Target, a bacterial DUF11 domain-containing protein: MKKIMMLMLVFLATLLTYGQQPLELKIMAGADRPNTEPEQFYVLRITNIGSNNASFKISAKDKNCDGLSPEVQVPLAKRLLKKDKVSELNNTVLGSGDILNFYLKLSRNNNSLNNKWNCTEVKAVANNGTVLSNTILIKSLIPDPSKFN

Starting minibinder, 75 residues: MKKSDDKFVIEMYKEIYKMLQKLQRKSNVQQDEKLDKRVEKLFQQLQDLLDSGTNNYDELIKLKIQVEKLLQKYE

The two are predicted to dock like this:
């Protein structure tokens, strides 16, 4: 009985450990510009909530918008930028407790993209591909600019 | 008469659209899947009313009130 209870406690402890990601990713502000503009900026924050330095890059990729057909969806061009909105954000090291604010720039490739949806999945990954953060989804409708003139 | 109705419908559409954009931003910030799906449906309803080619003023006002109530809940 004591041996079984000790094994269950070790098992429960390992489950709690496996449920933690060292980096927390949040959207702080979204698309302050009108959606008719060709470029939109999202303010993102990543926090190292772990106890060790973390080395990572930001992955931002198109994702299927659940429940929408392919013909109503389009890709967007994506760039990860430092707070100056110009310099690219590359592989970064973030110390325990540290915070990094950065931008995701989403751009339409073609002004003829009207009334289409985009879903973009964002996460932090290590060089070996290990996911180090929660995943966030950015969903947006690309408007028909002729309806706003 | 049709011109004034079309202009009024377009201005109502712009107002509703701006409120839905605010809700979409809040949905993204909060990662709220329920709000996300509701905003998607409301955008579709707005587009359907415009595509109908009718001056469906009463339906636009109803939609505006729905979106305003939802926005107030999240402000």
């Amino acid at each position: 009985m004591k041996k079984i209870m000790m094994l269950m406690l070790v098992f429960l402890a390992t489950l709690l450990t496996y449920g933690q990601q060292p980096l927390e990713l949040k959207i702080m502000a979204g698309a302050d510009r009108p959606n008719t503009e060709p470029e939109q900026f999202y303010v993102l924050r990543i926090t190292n909530i772990g106890s060790n330095n973390a080395s990572f890059k930001i992955s931002a990729k198109d994702k299927n918008c659940d429940g929408l057909s392919p013909e109503v969806q389009v890709p967007l061009a994506k760039r990860l930028l430092k707070k100056d909105k110009v310099s690219e954000l590359n592989n970064t090291v973030l110390g325990s407790g540290d915070i990094l604010n950065f931008y995701l720039k989403l751009s339409r490739n073609n002004n003829s993209l009207n009334n289409k949806w985009n879903c973009t999945e964002v996460k932090a990954v290590a060089n070996n591909g290990t996911v180090l953060s929660n995943t966030i989804l950015i969903k947006s409708l690309i408007p028909d600019p002729s309806k706003f003139n | 008469m049709k011109k004034s109705d079309d202009k009024f419908v377009i201005e109502m559409y712009k107002e509703i659209y701006k409120m839905l954009q605010k809700l979409q931003r809040k949905s993204n910030v909060q990662q709220d899947e329920k709000l996300d799906k509701r905003v998607e449906k409301l955008f579709q309803q707005l587009q359907d009313l415009l595509d109908s080619g009718t001056n469906n003023y009463d339906e636009l006002i109803k939609l505006k009130i729905q979106v305003e109530k939802l926005l107030q809940k999240y402000e």

The site centers on target residues Ile136 to Phe148, with Trp117 and the loop from Ala29 to Asn35 alongside. Two binder helices lie against it. All structures and changes in binding here are computed, not measured. Each mutant is made from and compared with the baseline, the best design so far. Mutations are always in the binder.

## Mutant 1

Suppose we change aspartate 36 to isoleucine, phenylalanine 43 to tryptophan and aspartate 51 to isoleucine. Asp36 forms a salt bridge with target Lys139, Phe43 rests on target Trp117 and Leu141, and Asp51 has no lasting contact. Is this an upgrade?

Prediction: No, a large downgrade. No reliable binding pose emerges, perhaps because a charge pair is lost or the larger ring crowds the site.

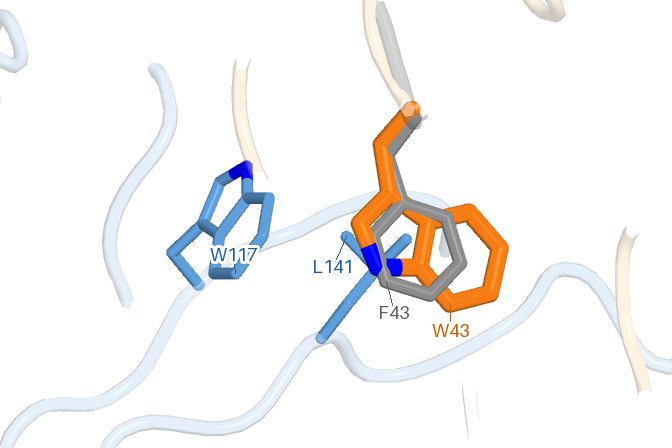
Phenylalanine 43 to tryptophan, overlaid on the baseline pose, with the old side chain gray, the new one orange, and target Trp117 and Leu141 blue. Only one of the repeated predictions is pictured each time, with dashes for its possible hydrogen bonds; the text counts only contacts that most of the models share.

## Mutant 2

Binder Asn28 touches target Ile138 and hydrogen-bonds to the Lys139 backbone. What does changing asparagine 28 to serine and phenylalanine 43 to leucine do to binding?

Prediction: It greatly impairs binding, leaving the binder's placement uncertain. Serine may be too short to reach that backbone.

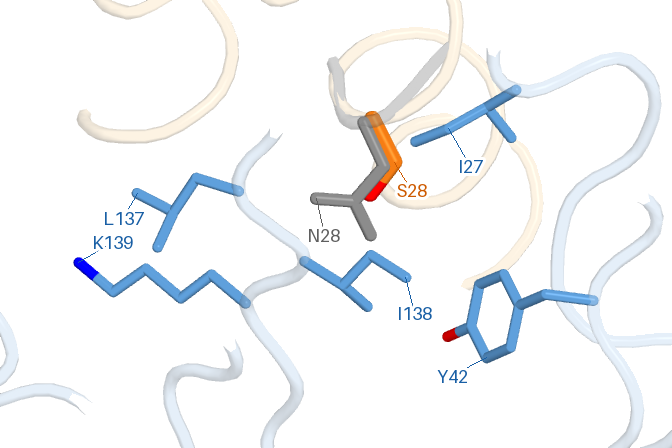
Asparagine 28 to serine, near target Ile138 and Lys139.

## Mutant 3

Binder Gln24 meets target Lys139 and Ser140, while binder Gln31 touches target Ile136 and hydrogen-bonds to the Leu137 backbone. Does changing glutamine 24 to tryptophan, glutamine 31 to tyrosine and phenylalanine 43 to leucine compromise recognition?

Prediction: Yes, severely. No convincing complex appears; bulky rings may fit poorly where flexible glutamines lay.

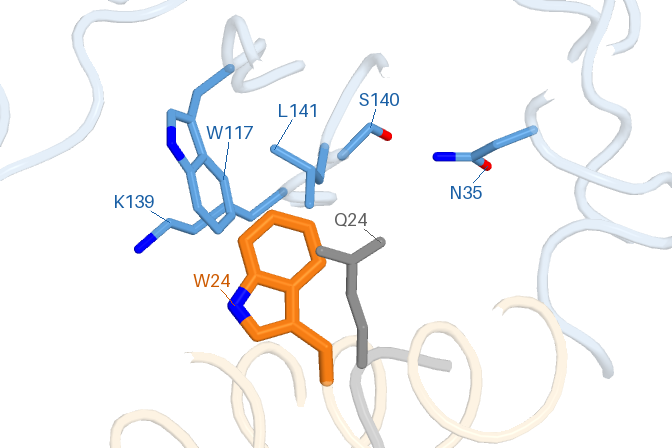
Glutamine 24 to tryptophan, near target Lys139 and Ser140.

## Mutant 4

Take lysine 14 to aspartate, asparagine 28 to valine and glutamine 47 to glutamate. Lys14 lies against target Phe148, Asn28 bonds to the target backbone, and Gln47 grazes target Asn115 and Lys147. What happens to engagement?

Prediction: Probably much weaker engagement, with no dependable pose. One possible cause is that valine's side chain cannot hydrogen-bond.

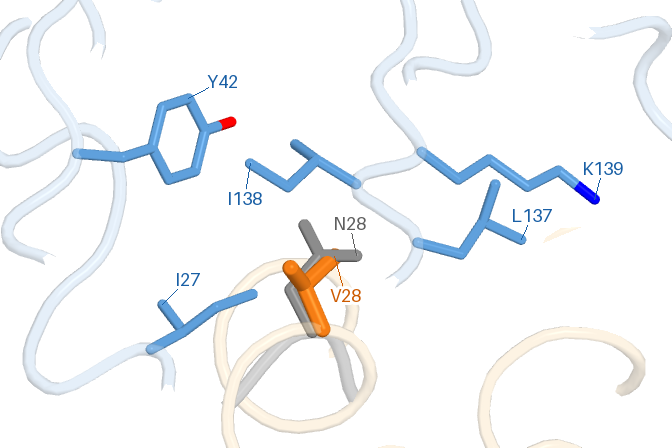
Asparagine 28 to valine, overlaid on the baseline pose beside target Ile138 and Lys139.

## Mutant 5

Binder Tyr17 sits on target Leu141, Pro143 and Phe148, and binder Gln21 on target Asn35. Any binding penalty from tyrosine 17 to phenylalanine with glutamine 21 to glutamate?

Prediction: None; it's a bonus, and this becomes the baseline. Phe17 keeps the same nonpolar partners. Glu21 adds target Pro34 and a hydrogen bond to the Asn35 backbone, and binder Gln24 also bonds to Asn35. Either mutation could explain the gain.

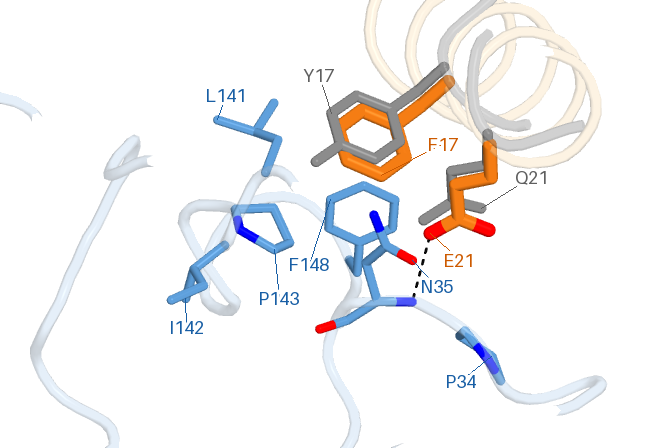
Tyrosine 17 to phenylalanine and glutamine 21 to glutamate, with target Pro34, Asn35, Leu141 and Pro143.

## Mutant 6

Suppose we change aspartate 36 to alanine and lysine 37 to glutamate. Asp36 pairs with target Lys139; Lys37 sits near that same positive charge and hydrogen-bonds to the backbone of target Asp66. Is this an upgrade?

Prediction: No, a steep downgrade, with no trustworthy placement. Losing the salt bridge and hydrogen bond may outweigh any relief of repulsion.

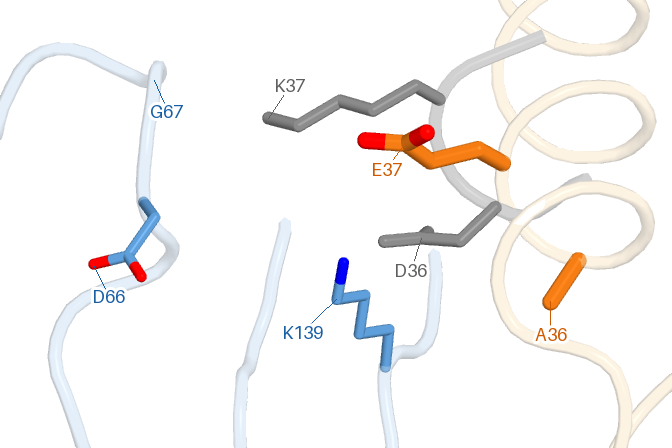
Lysine 37 to glutamate and aspartate 36 to alanine, with target Asp66 and Lys139.

## Mutant 7

Binder Asn28 bonds to the backbone of target Lys139; binder Glu40 pairs with its charge and touches target Leu68 and Trp117. What does changing asparagine 28 to leucine and glutamate 40 to leucine do?

Prediction: It sharply impairs binding. Leu28 reaches target Ile27, Tyr42 and Ile138, and Leu40 keeps its nonpolar partners. But both polar links vanish, as does binder Gln31's bond to the target backbone. Packing seems a poor substitute.

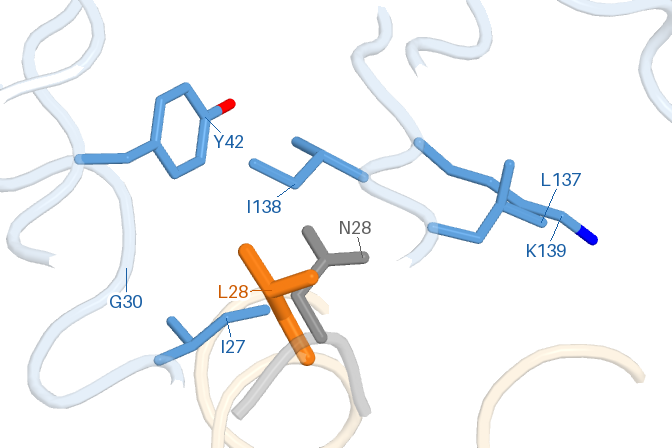
Asparagine 28 to leucine, among target Ile27, Tyr42 and Ile138.

## Mutant 8

Take tyrosine 13 to phenylalanine, phenylalanine 17 to leucine and phenylalanine 43 to tyrosine. Tyr13 touches target Lys147 and Phe148, while both phenylalanines contact target Leu141. Is recognition compromised?

Prediction: Yes, it is. Position 13 loses Lys147 and position 17 loses Leu141, which may outweigh new hydrogen bonds, including one from Tyr43 to target Asn115.

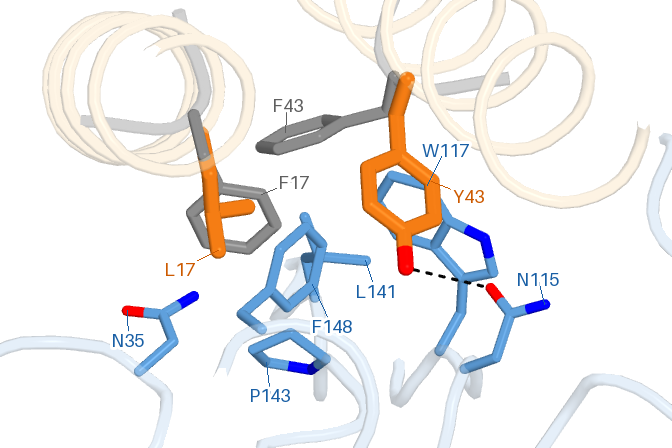
Phenylalanine 17 to leucine and phenylalanine 43 to tyrosine, with target Asn115, Trp117 and Leu141.

## Mutant 9

Take arginine 25 to asparagine, valine 29 to tyrosine and aspartate 36 to serine. Arg25 pairs with target Asp32 and bonds to the Arg33 backbone, Val29 brushes target residues 27 to 29, and Asp36 pairs with target Lys139. What follows for engagement?

Prediction: Probably far weaker engagement. Without a reliable pose, contacts cannot show which mutation is responsible.

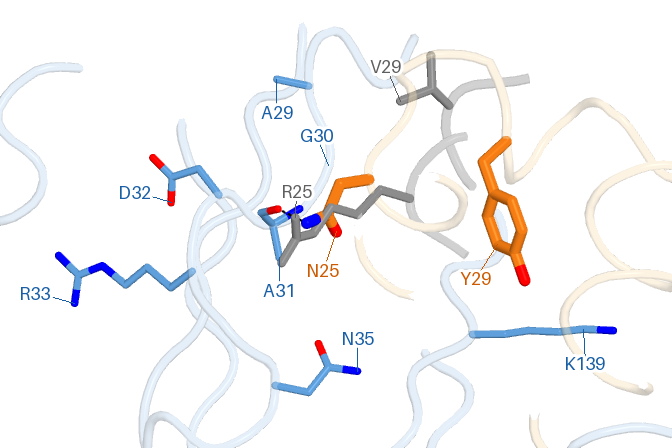
Arginine 25 to asparagine and valine 29 to tyrosine, near target Ala29, Asp32 and Arg33.

## Mutant 10

Any binding penalty from phenylalanine 43 to leucine alone, replacing the ring against target Trp117 and Leu141?

Prediction: Yes, a penalty. Leucine touches both residues, but probably covers them less fully than a flat aromatic ring.

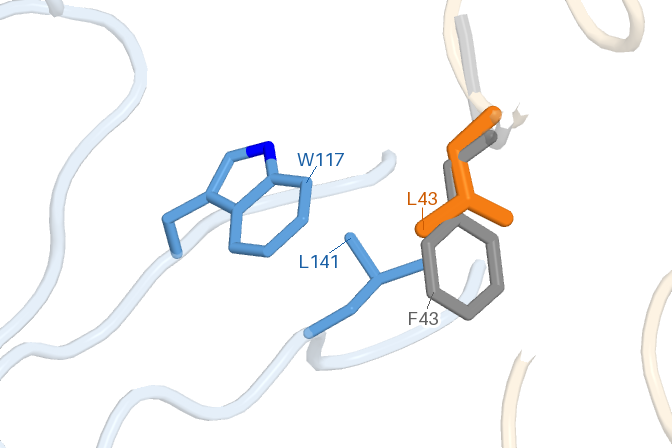
Phenylalanine 43 to leucine, beside target Trp117 and Leu141.

## Mutant 11

Suppose we change glutamine 24 to aspartate and arginine 25 to lysine. Gln24 bonds to target Asn35 and touches Ser140; Arg25 pairs with target Asp32. Is this an upgrade?

Prediction: No, a major downgrade. Asp24 only skims the target, perhaps for lack of reach. Lys25 bonds to target Asn35 and the Arg33 backbone but makes no salt bridge.

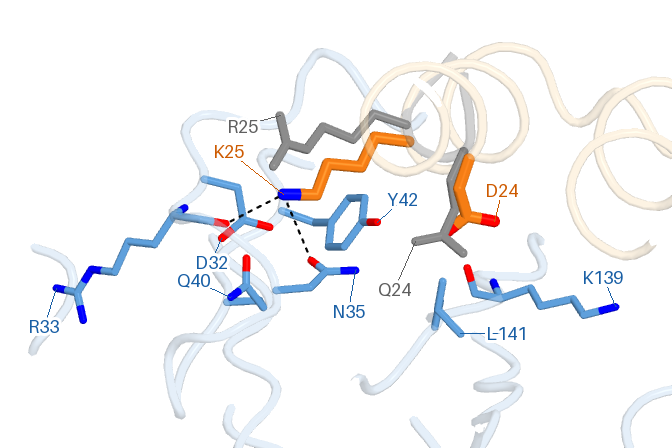
Arginine 25 to lysine and glutamine 24 to aspartate, with target Asp32, Arg33 and Asn35.

## Mutant 12

Binder Leu50 leans on target Lys147. What does leucine 50 to alanine do to binding?

Prediction: It leaves binding about unchanged, and the baseline stays. Alanine hardly reaches Lys147, suggesting that this contact contributes little.

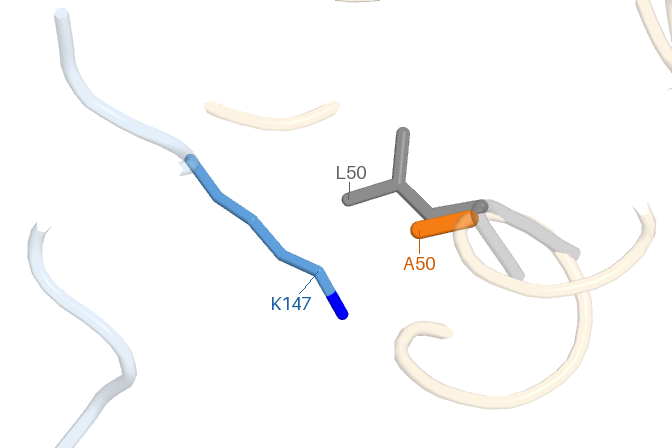
Leucine 50 to alanine, beside target Lys147.

## Mutant 13

Binder Arg25 holds target Asp32 and the Arg33 backbone. Does arginine 25 to asparagine alone compromise recognition?

Prediction: No, recognition improves, and the mutation joins the baseline. Asn25 meets target Gly30 and hydrogen-bonds to the Ala31 backbone. Binder Gln24 shifts its bond from target Asn35 to the Lys139 backbone. A compact amide may suit this loop better than a long, charged chain.

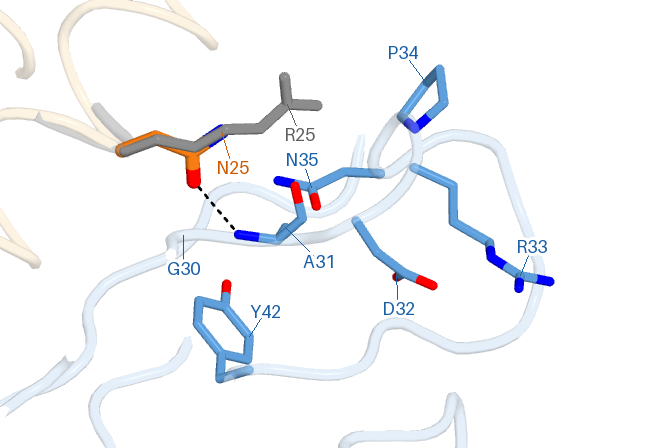
Arginine 25 to asparagine, with target Gly30, Ala31 and Asp32.

## Mutant 14

Take tyrosine 13 to aspartate, asparagine 25 to glutamine and glutamine 31 to valine. Tyr13 covers target Lys147 and Phe148; Asn25 and Gln31 bond to the target backbone at Ala31 and Leu137, respectively. How does engagement respond?

Prediction: Probably much weaker engagement. Asp13 scarcely reaches Phe148, Val31 has no stable contact, and Gln25 trades its backbone bond for one to target Tyr42. Any of these could contribute.

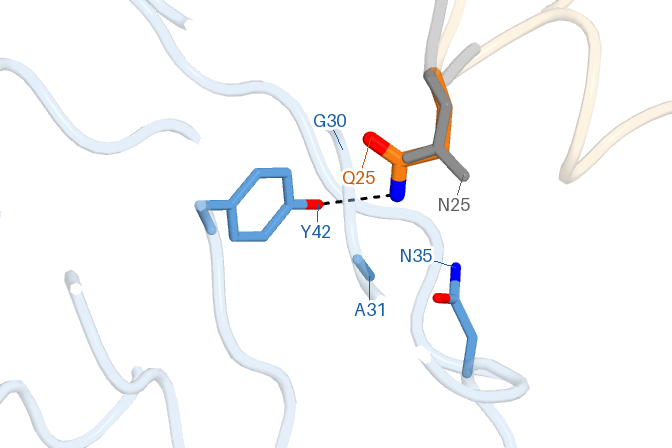
Asparagine 25 to glutamine, with target Gly30, Ala31 and Tyr42.

## Mutant 15

Take glutamine 44 to isoleucine, glutamine 47 to valine and leucine 50 to alanine. In this baseline, Gln47 grazes target Asn115 and the others make no consistent contact. Any binding penalty?

Prediction: None; it's a bonus, and all three enter the baseline. Ile44 settles on target Trp117 and Val47 on target Asn115, while Ala50 brushes target Lys147. Binder Tyr13 gains a hydrogen bond to Asn115. A wider nonpolar face plausibly helps, though no single mutation can be credited.

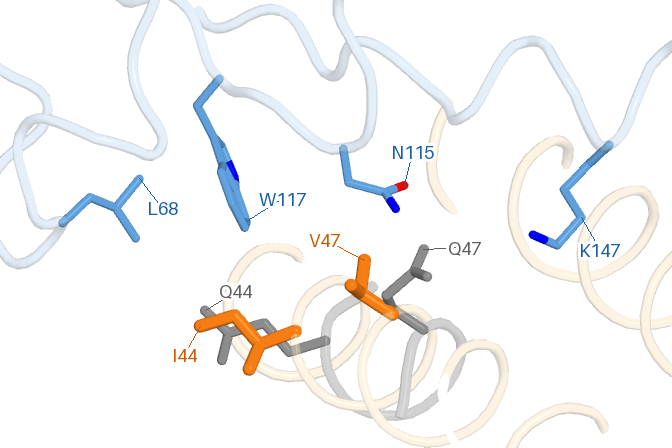
Glutamine 44 to isoleucine and glutamine 47 to valine, with target Asn115 and Trp117.

## Mutant 16

Suppose we change lysine 3 to methionine and phenylalanine 17 to asparagine. Lys3, in a loop, has no regular partner; Phe17 covers target Leu141 and Pro143. Is this an upgrade?

Prediction: No, a downgrade. Met3 stays unengaged. Asn17 bonds to target Asn35 and touches Phe148 but leaves Leu141 and Pro143, probably a poor trade on this nonpolar patch.

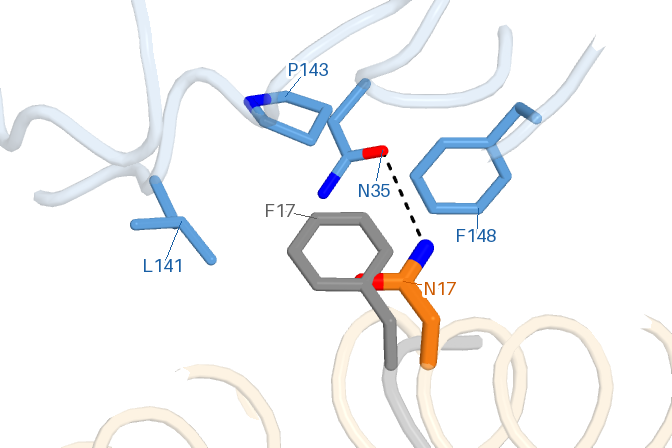
Phenylalanine 17 to asparagine, with target Asn35, Leu141, Pro143 and Phe148.

## Mutant 17

Binder Phe17 and Phe43 both rest against target Leu141. What does changing phenylalanine 17 to tyrosine and phenylalanine 43 to proline do?

Prediction: It impairs binding. Tyr17 adds a bond to the Leu141 backbone and Pro43 retains target Trp117 and Leu141, but binder Lys37 and Glu40 lose their respective contacts with target Asp66 and Trp117. Proline may distort the second helix.

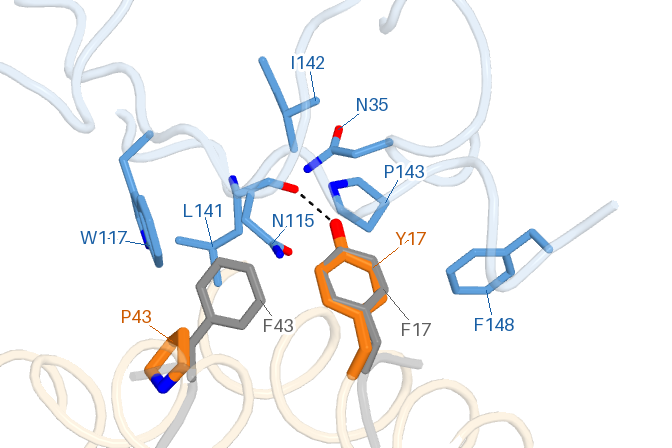
Phenylalanine 17 to tyrosine and phenylalanine 43 to proline, with target Trp117, Leu141 and Pro143.

## What the predictions favor

Mutant 15 is the best design, predicted to bind far better than the start. It carries Phe17, Glu21, Asn25, Ile44, Val47 and Ala50.

Final sequence: MKKSDDKFVIEMYKEIFKMLEKLQNKSNVQQDEKLDKRVEKLFIQLVDLADSGTNNYDELIKLKIQVEKLLQKYE

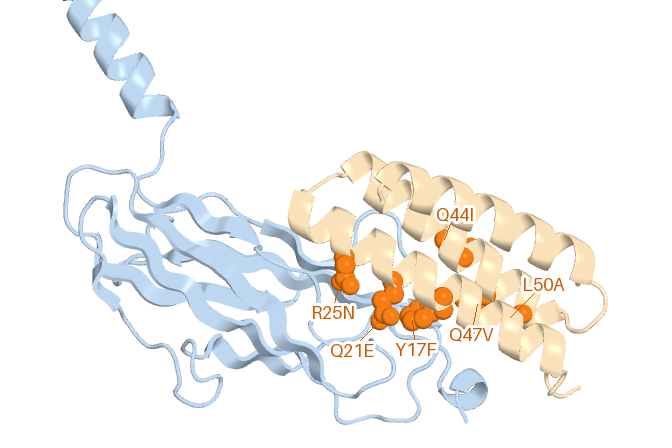
The final complex, with the target pale blue, the binder pale orange and side chains that differ from the start as orange spheres.

The predictions favor a nonpolar face over target Trp117, Leu141, Pro143 and Phe148: tyrosine at binder position 13 and phenylalanine at 17 and 43, extended by branched side chains at 44 and 47. They also favor polar side chains that reach the target backbone, namely binder Glu21, Asn25, Asn28 and Gln31, with acids at 36 and 40 facing target Lys139. Binder position 50 tolerates a small residue.

They disfavor shrinking the aromatic rings, putting proline in the second helix, and giving up the polar links around target Lys139 for nonpolar packing. The preferences for binder Asn25 and Phe43 rest on single mutations; most others come from combined mutations and are less certain.